Nanobody variants against an Smr domain-containing protein

How does a binder grip a surface where acidic side chains, which prefer water, sit beside greasy ones and a glycine-containing loop? That was the problem posed by this site on an Smr domain-containing protein from the Bacteroidota/Chlorobiota group.

The target sequence: MLRRPTLTDDGRAVTLDLHGARIAEAEHLARRAAQEASGAGRSTLRIVHGASTTDWDGGNRTVKTALLDLLDSGALDAWVASEHLTEGAMLLGLSASGAPDRRRLTIGDL

The starting nanobody: DVQLVESGGGLVQPGGSLRLSCAASGFTSSIIIMGWFRQAPGKEREFIGAILGKSGLTYYEVSEKGRFTISRDNSKNTLYLQMNSLRPEDTAVYYCAAKGFYSDGSFKVYWGQGTLVTVSS

Structure prediction before any mutation:
């Protein structure tokens, strides 16, 4: 597996692509991205996690189900004001904390 | 002990509506994701959608969004599936399922017995 998580930031919206992440890494990156994007004044955070729901027959969580649980627990509530869930991604409306920061976020900031 | 009991299946004409219920009991975890599946004869079991245990947020298999609505009544511990604009291809056994999470991060899936929905003229 050569795929690693990536982050893009266009100054208004942040996209976090979690393909290749282990569950604990995905949970960490999602928390940090919500915090950092909100603090940088971004409007939205899109988290791409893949479409798999096959863990309904298995005993192990997937990245998708771990992130849904993270969201459901209220862990992101300090930074997230609204949610739209799709098969492979969640689109989060952020609670803006000030004027947008001109410096673009990178995956290294998480 | 954990039980999921579906009801509400039956025979309905094309274009009709049907509401399925799933009564859940015996769960001790507050973190339980519940969902609906179906299996047509000779086909693999198909995911319809799920509802998160705490928030009540729903997500659906893309092909079913718009005709099917999942809801929950926490006071009765009951999950619902509202099916509208039914078509013959919706004929299947419909199953309620629940994920119970454990402290080590693992989960177990519990299944109901299923309720038959037949859509036919």
């Amino acid at each position: 597996m050569l795929r690693r998580p990536t982050l893009t930031d266009d100054g208004r919206a942040v996209t976090l692509d979690l393909h290749g992440a282990r569950i604990a890494e995905a949970e960490h990156l999602a928390r940090r991205a919500a915090q950092e994007a909100s603090g940088a004044g971004r409007s939205t955070l899109r988290i791409v996690h893949g479409a798999s729901t096959t863990d309904w027959d298995g005993g192990n969580r997937t990245v998708k189900t771990a992130l849904l649980d993270l969201l459901d627990s209220g862990a992101l509530d300090a930074w997230v004001a609204s949610e739209h869930l799709t098969e492979g991604a969640m689109l989060l409306g952020l609670s803006a904390s000030g004027a947008p920061d001109r410096r673009r976020l990178t995956i290294g900031d998480l | 002990d954990v039980q999921l009991v579906e009801s509400g299946g039956g025979l309905v004409q094309p274009g009709g509506s049907l509401r399925l219920s799933c009564a859940a009991s015996g769960f001790t975890s507050s973190i339980i994701i519940m969902g609906w599946f179906r299996q047509a004869p000779g086909k693999e079991r198909e995911f319809i959608g799920a509802i998160l245990g705490k928030s009540g947020l729903t997500y659906y298999e893309v092909s079913e969004k718009g005709r099917f609505t999942i809801s929950r009544d926490n006071s009765k511990n009951t999950l619902y599936l509202q099916m509208n604009s039914l078509r013959p291809e919706d004929t299947a056994v419909y199953y309620c399922a629940a994920k119970g999470f454990y402290s080590d991060g693992s989960f177990k899936v519990y299944w109901g017995q299923g309720t038959l929905v037949t859509v036919s003229s």

All structures and binding effects here were predicted, not measured. Residues are numbered sequentially along each chain, without an antibody numbering scheme. Every round mutated the best design so far.

1. We begin with K99M and F107Y, in the binder's CDR3. The starting design had no reliable placement on the target, so the old contacts were unknown. Predicted binding was far stronger, and both mutations were kept. M99 lay against target D55, W56 and T65. Y107 covered target D55 and G58 through R61, hydrogen-bonding to the backbones of D55 and G59. An uncharged methionine plausibly suited the tryptophan better than lysine, although neither mutation was tested alone.

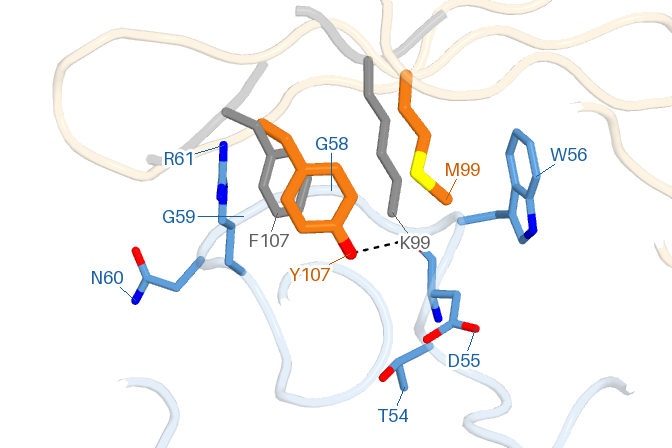
F107Y and K99M beside target T54 to W56 and G58 to R61, with old side chains gray, new ones orange and target residues blue. In every panel, a dashed line is a polar contact in that particular model; the text counts only contacts that most of the models share.

2. Next came T58M in CDR2 and G105Y in CDR3. The threonine had grazed target L85, and the glycine target N60 and R61. The pair was expected to hurt badly and was dropped. No dependable pose emerged; perhaps one of the larger side chains lacked room, or the loop needed glycine's flexibility.

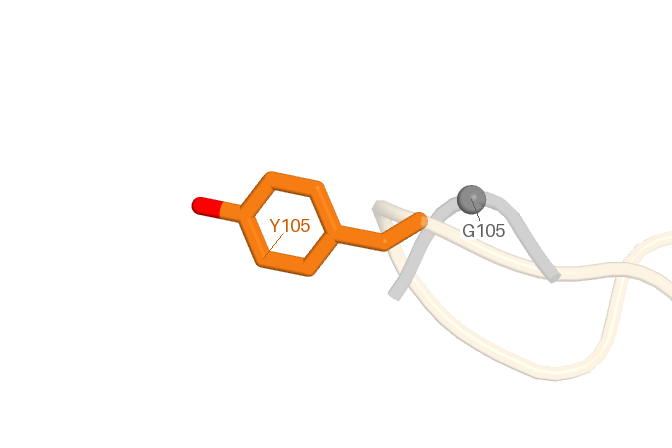
G105Y, with no target residue near enough to be drawn.

3. I32N replaced a CDR1 isoleucine that rested on target D69. It was predicted to be harmless but no improvement, and was not kept. The asparagine hydrogen-bonded to D69, while binder A50 and F101 gained packing on target W56 and T65, respectively. The new bond may only have repaid the cost of shedding water.

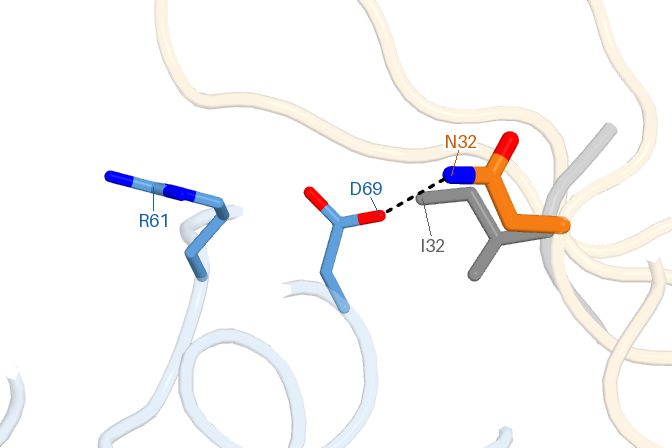
I32N with target R61 and D69.

4. This round combined G35Y in CDR1 with G53H in CDR2. G35 had brushed target W56, and the backbone of G53 had hydrogen-bonded to target D72. The variant was a far poorer predicted binder and was discarded. It could not be placed with confidence, possibly because a ring crowded a space that glycine had fitted.

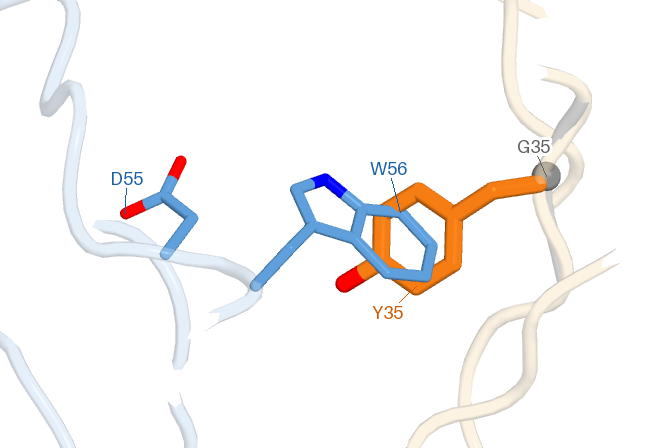
G35Y laid onto the earlier design's pose, with target D55 and W56.

5. Within CDR2, A50M changed a residue at the edge of target W56, and L52W one nestled against target L68 and D72. Predicted binding was much weaker, so neither stayed. With no trustworthy pose to inspect, excess bulk was only a plausible explanation.

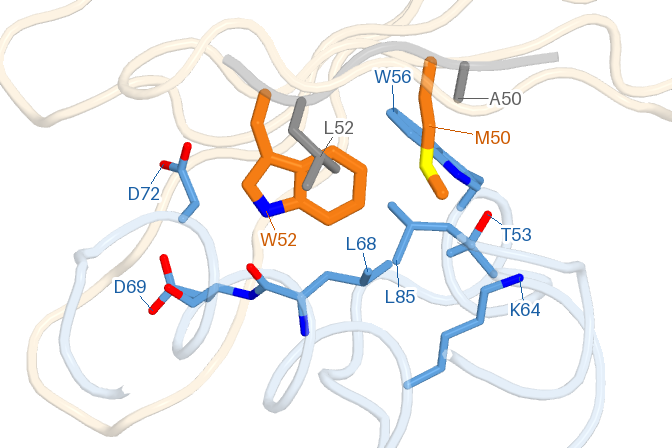
L52W and A50M among target residues including W56, L68, D72 and L85.

6. K54G removed a CDR2 side chain that leaned on target D72, at a position whose backbone also bonded to that aspartate. The mutation was predicted to be harmful and was left behind. Its own backbone bond survived, but binder G53 lost its bond to D72 and binder M99 left target T65. Glycine probably loosened the loop, besides removing a positive charge near an acid.

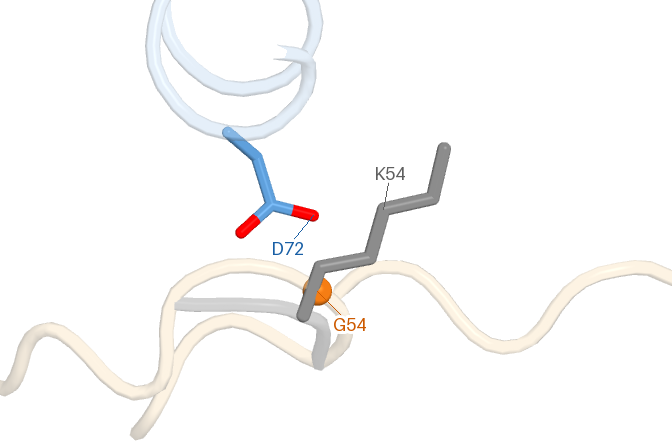
K54G with target D72.

7. L52T put a small polar residue where the binder's leucine met target L68 and D72. It was expected to hurt, and leucine stayed. Threonine touched and hydrogen-bonded to D72 but no longer reached L68. Binder K54 also lost packing on D72, as did binder F47 and Y59 on target E87. One added bond apparently could not replace that close fit.

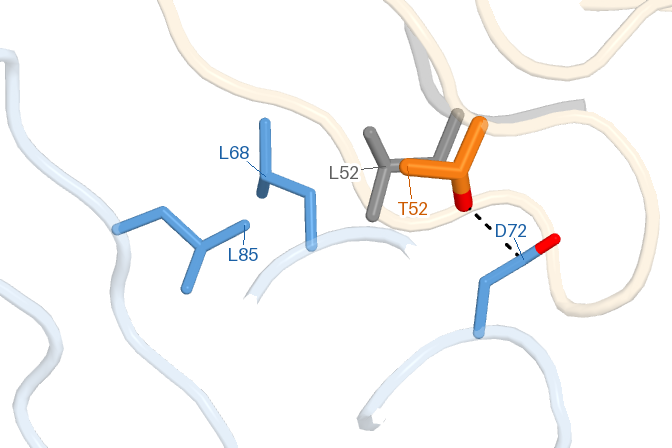
L52T with target L68, D72 and L85.

8. K54G returned, now with Y102F in CDR3. The lysine had engaged target D72, whereas the tyrosine had no lasting partner. Predicted binding was weaker, and the pair was set aside. F102 found no steady contact either, binder G53 again lost its D72 bond, and binder Y59 slipped off target L68 and E87. Given round 6, K54G could have accounted for the decline.

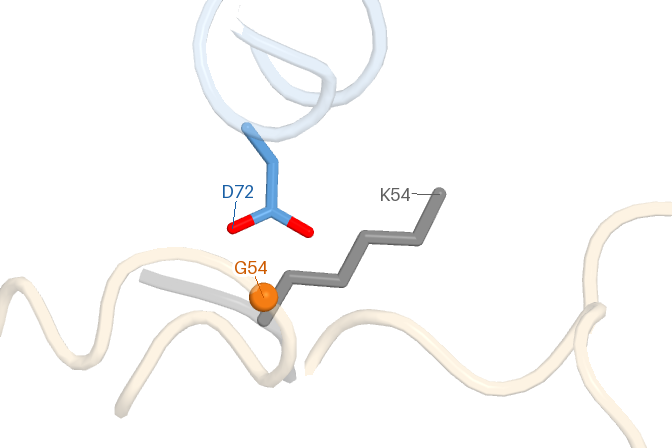
K54G beside target D72.

9. I33T altered a CDR1 residue lying on target W56 and L68, while F101H altered a CDR3 residue against target R61. This was a poorer predicted binder and went no further. T33 held only W56, H101 made no persistent contact, and binder M99 lost target T65. Reduced packing was a likely cause, but neither mutation could be singled out.

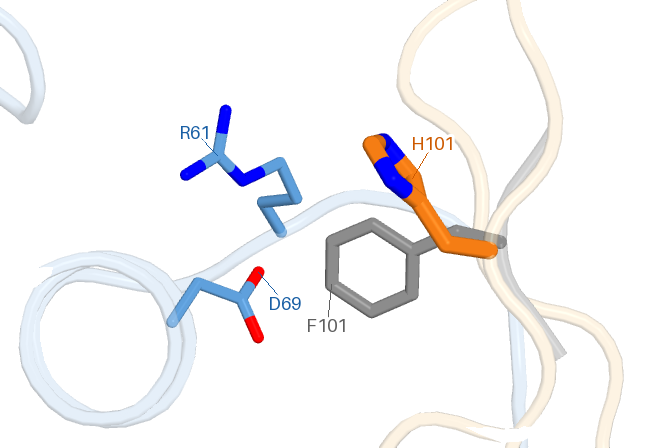
F101H with target R61 and D69.

10. L52T was then paired with G53R. The leucine had contacted target L68 and D72, and the glycine backbone had bonded to D72. Together they were predicted to be harmful and were not retained. T52 bonded to D72, but R53 merely skimmed it, without the backbone bond. Binder Y107 gained a bond to the target T54 backbone, and binder Y59 lost target E87. A nearby positive charge evidently did not rescue L52T.

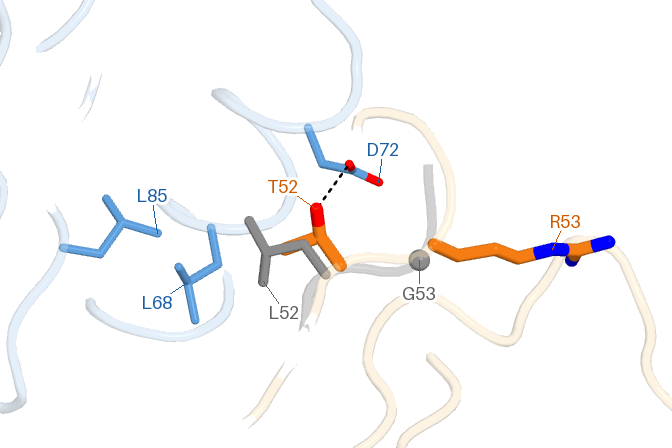
L52T and G53R with target L68, D72 and L85.

11. Back in CDR3 came S106N and Y107L. The serine had lightly touched target G59 and N60; the tyrosine had spanned target D55 and G58 through R61. Predicted binding was about the same, and the best design so far stood. N106 settled on G59. L107 lost the D55 hydrogen bond, kept the backbone bond to G59 and reached target T65, while binder F101 gained target D69. Gains and losses may have cancelled.

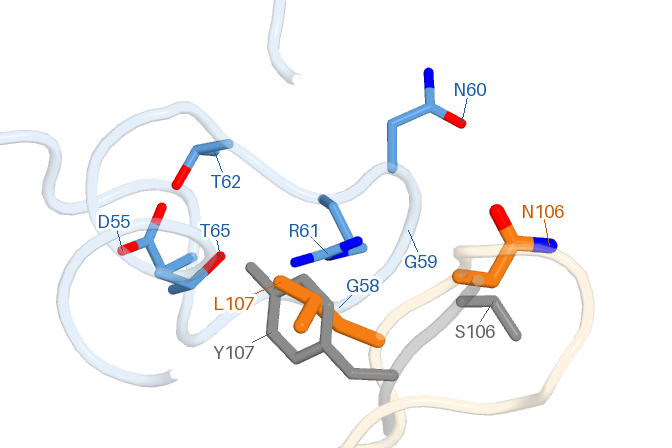
Y107L and S106N with target D55, G58 to T62, and T65.

12. L52E and L57D replaced two CDR2 leucines, the first against target L68 and D72, the second against target L71, E83 and L85. The pair was predicted to be very harmful and was rejected. No convincing complex formed in the prediction. Repulsion from D72 and E83, together with lost hydrophobic surface, seemed the likely reason.

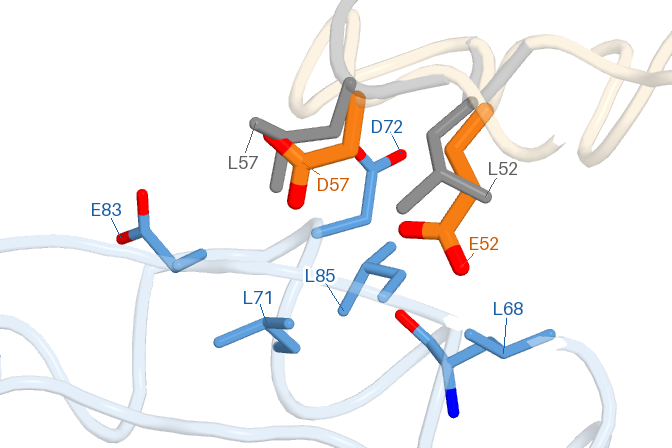
L57D and L52E laid onto the earlier design's pose, with target L68, L71, D72, E83 and L85.

13. I33Q revisited the CDR1 isoleucine on target W56 and L68. It was expected to help greatly and joined the best design so far. Glutamine kept only W56. Elsewhere, binder F47 and A50 gained packing on target T53 and W56, respectively, and the binder V62 backbone bonded to target E87; binder L57 lost target L71, and binder M99 lost target T65. The nanobody may have settled differently, though these contacts did not clearly explain so large a gain.

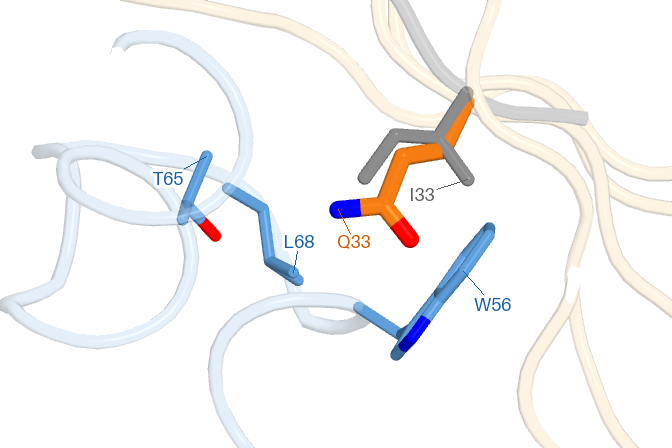
I33Q with target W56, T65 and L68.

14. Y107L was tried again, with M34I in CDR1. The methionine had scarcely met target W56, and the tyrosine still covered target D55 and G58 through R61. The result was a better predicted binder, and both were carried forward. I34 remained marginal to W56. L107 held D55, G58, R61 and the G59 backbone bond, and binder S106 moved against G59. I34 might have adjusted the nanobody's own packing, but the two effects were not separated.

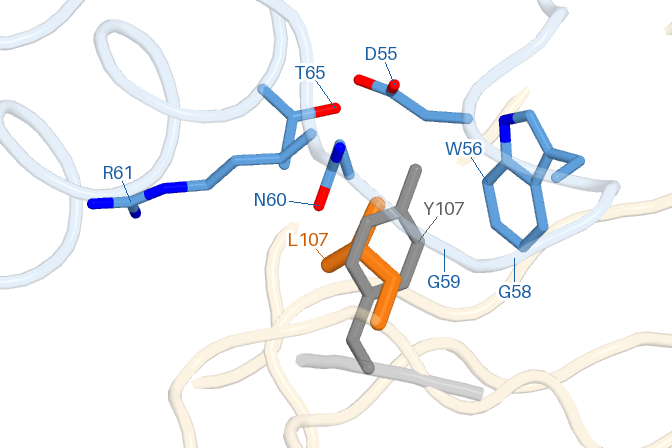
Y107L with target D55, W56, G58 to R61, and T65.

15. S55V changed a CDR2 serine that bonded to target D72 through both backbone and side chain. Predicted binding was weaker, so serine remained. Valine kept the backbone bond and rested on D72, and binder L107 gained target N60. Losing the hydroxyl's bond to the carboxylate probably outweighed that packing.

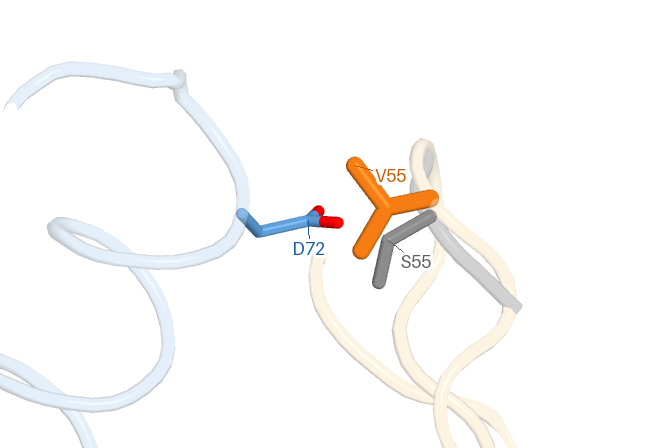
S55V with target D72.

16. L107F restored the starting residue where leucine touched target D55, G58 and R61 and bonded to G59. It was expected to make little difference, and leucine was retained. Phenylalanine contacted target D55, R61 and T65 without the G59 bond. The binder's CDR1 gained contacts with target T65 and D69, while binder F47 and A50 lost W56 and binder S106 lost G59, seemingly an even trade. This tolerance hinted that K99M mattered more in round 1, though the background had changed.

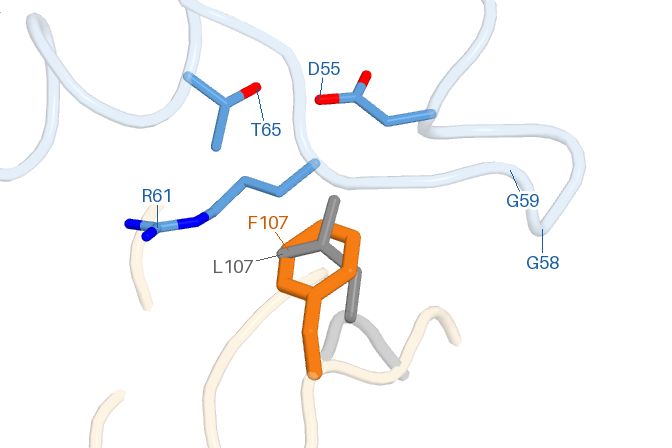
L107F with target D55, G58, G59, R61 and T65.

The best design overall came from round 14. It differed from the start by I33Q, M34I, K99M and F107L, and was a far better predicted binder, with a confidently modelled interface.

Its sequence: DVQLVESGGGLVQPGGSLRLSCAASGFTSSIIQIGWFRQAPGKEREFIGAILGKSGLTYYEVSEKGRFTISRDNSKNTLYLQMNSLRPEDTAVYYCAAMGFYSDGSLKVYWGQGTLVTVSS

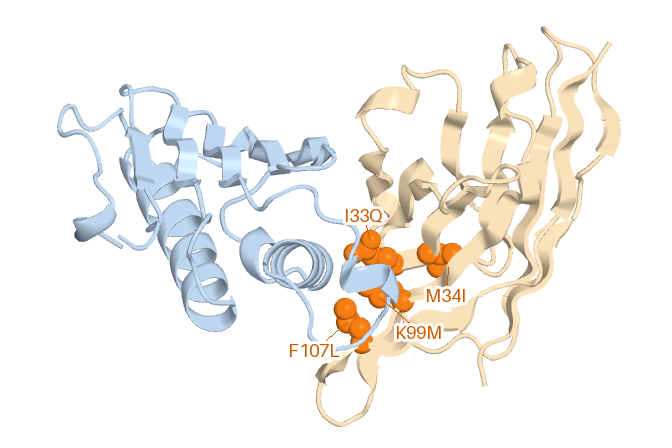
The whole final complex, with the target pale blue, the binder pale orange and side chains that differ from the start as orange spheres.

So what did this target want? The predictions favored a largely hydrophobic enclosure for target W56, built from binder F37, F47, A50, A97, M99 and V109, with glutamine preferred to isoleucine at position 33. They favored hydrogen bonds to target D72 from the backbone of binder G53, K54 and S55 and from the serine's hydroxyl. Alongside, binder L52, L57 and Y59 supplied broad nonpolar surfaces around target L85. Binder position 107, against target D55 and R61, accepted leucine or an aromatic ring.

The predictions disfavored threonine at binder position 52, glycine at 54 and valine at 55. On the evidence of paired mutations only, they also argued against acids at 52 and 57, extra bulk at 50 and 52, and large side chains in place of the glycines at 35, 53 and 105.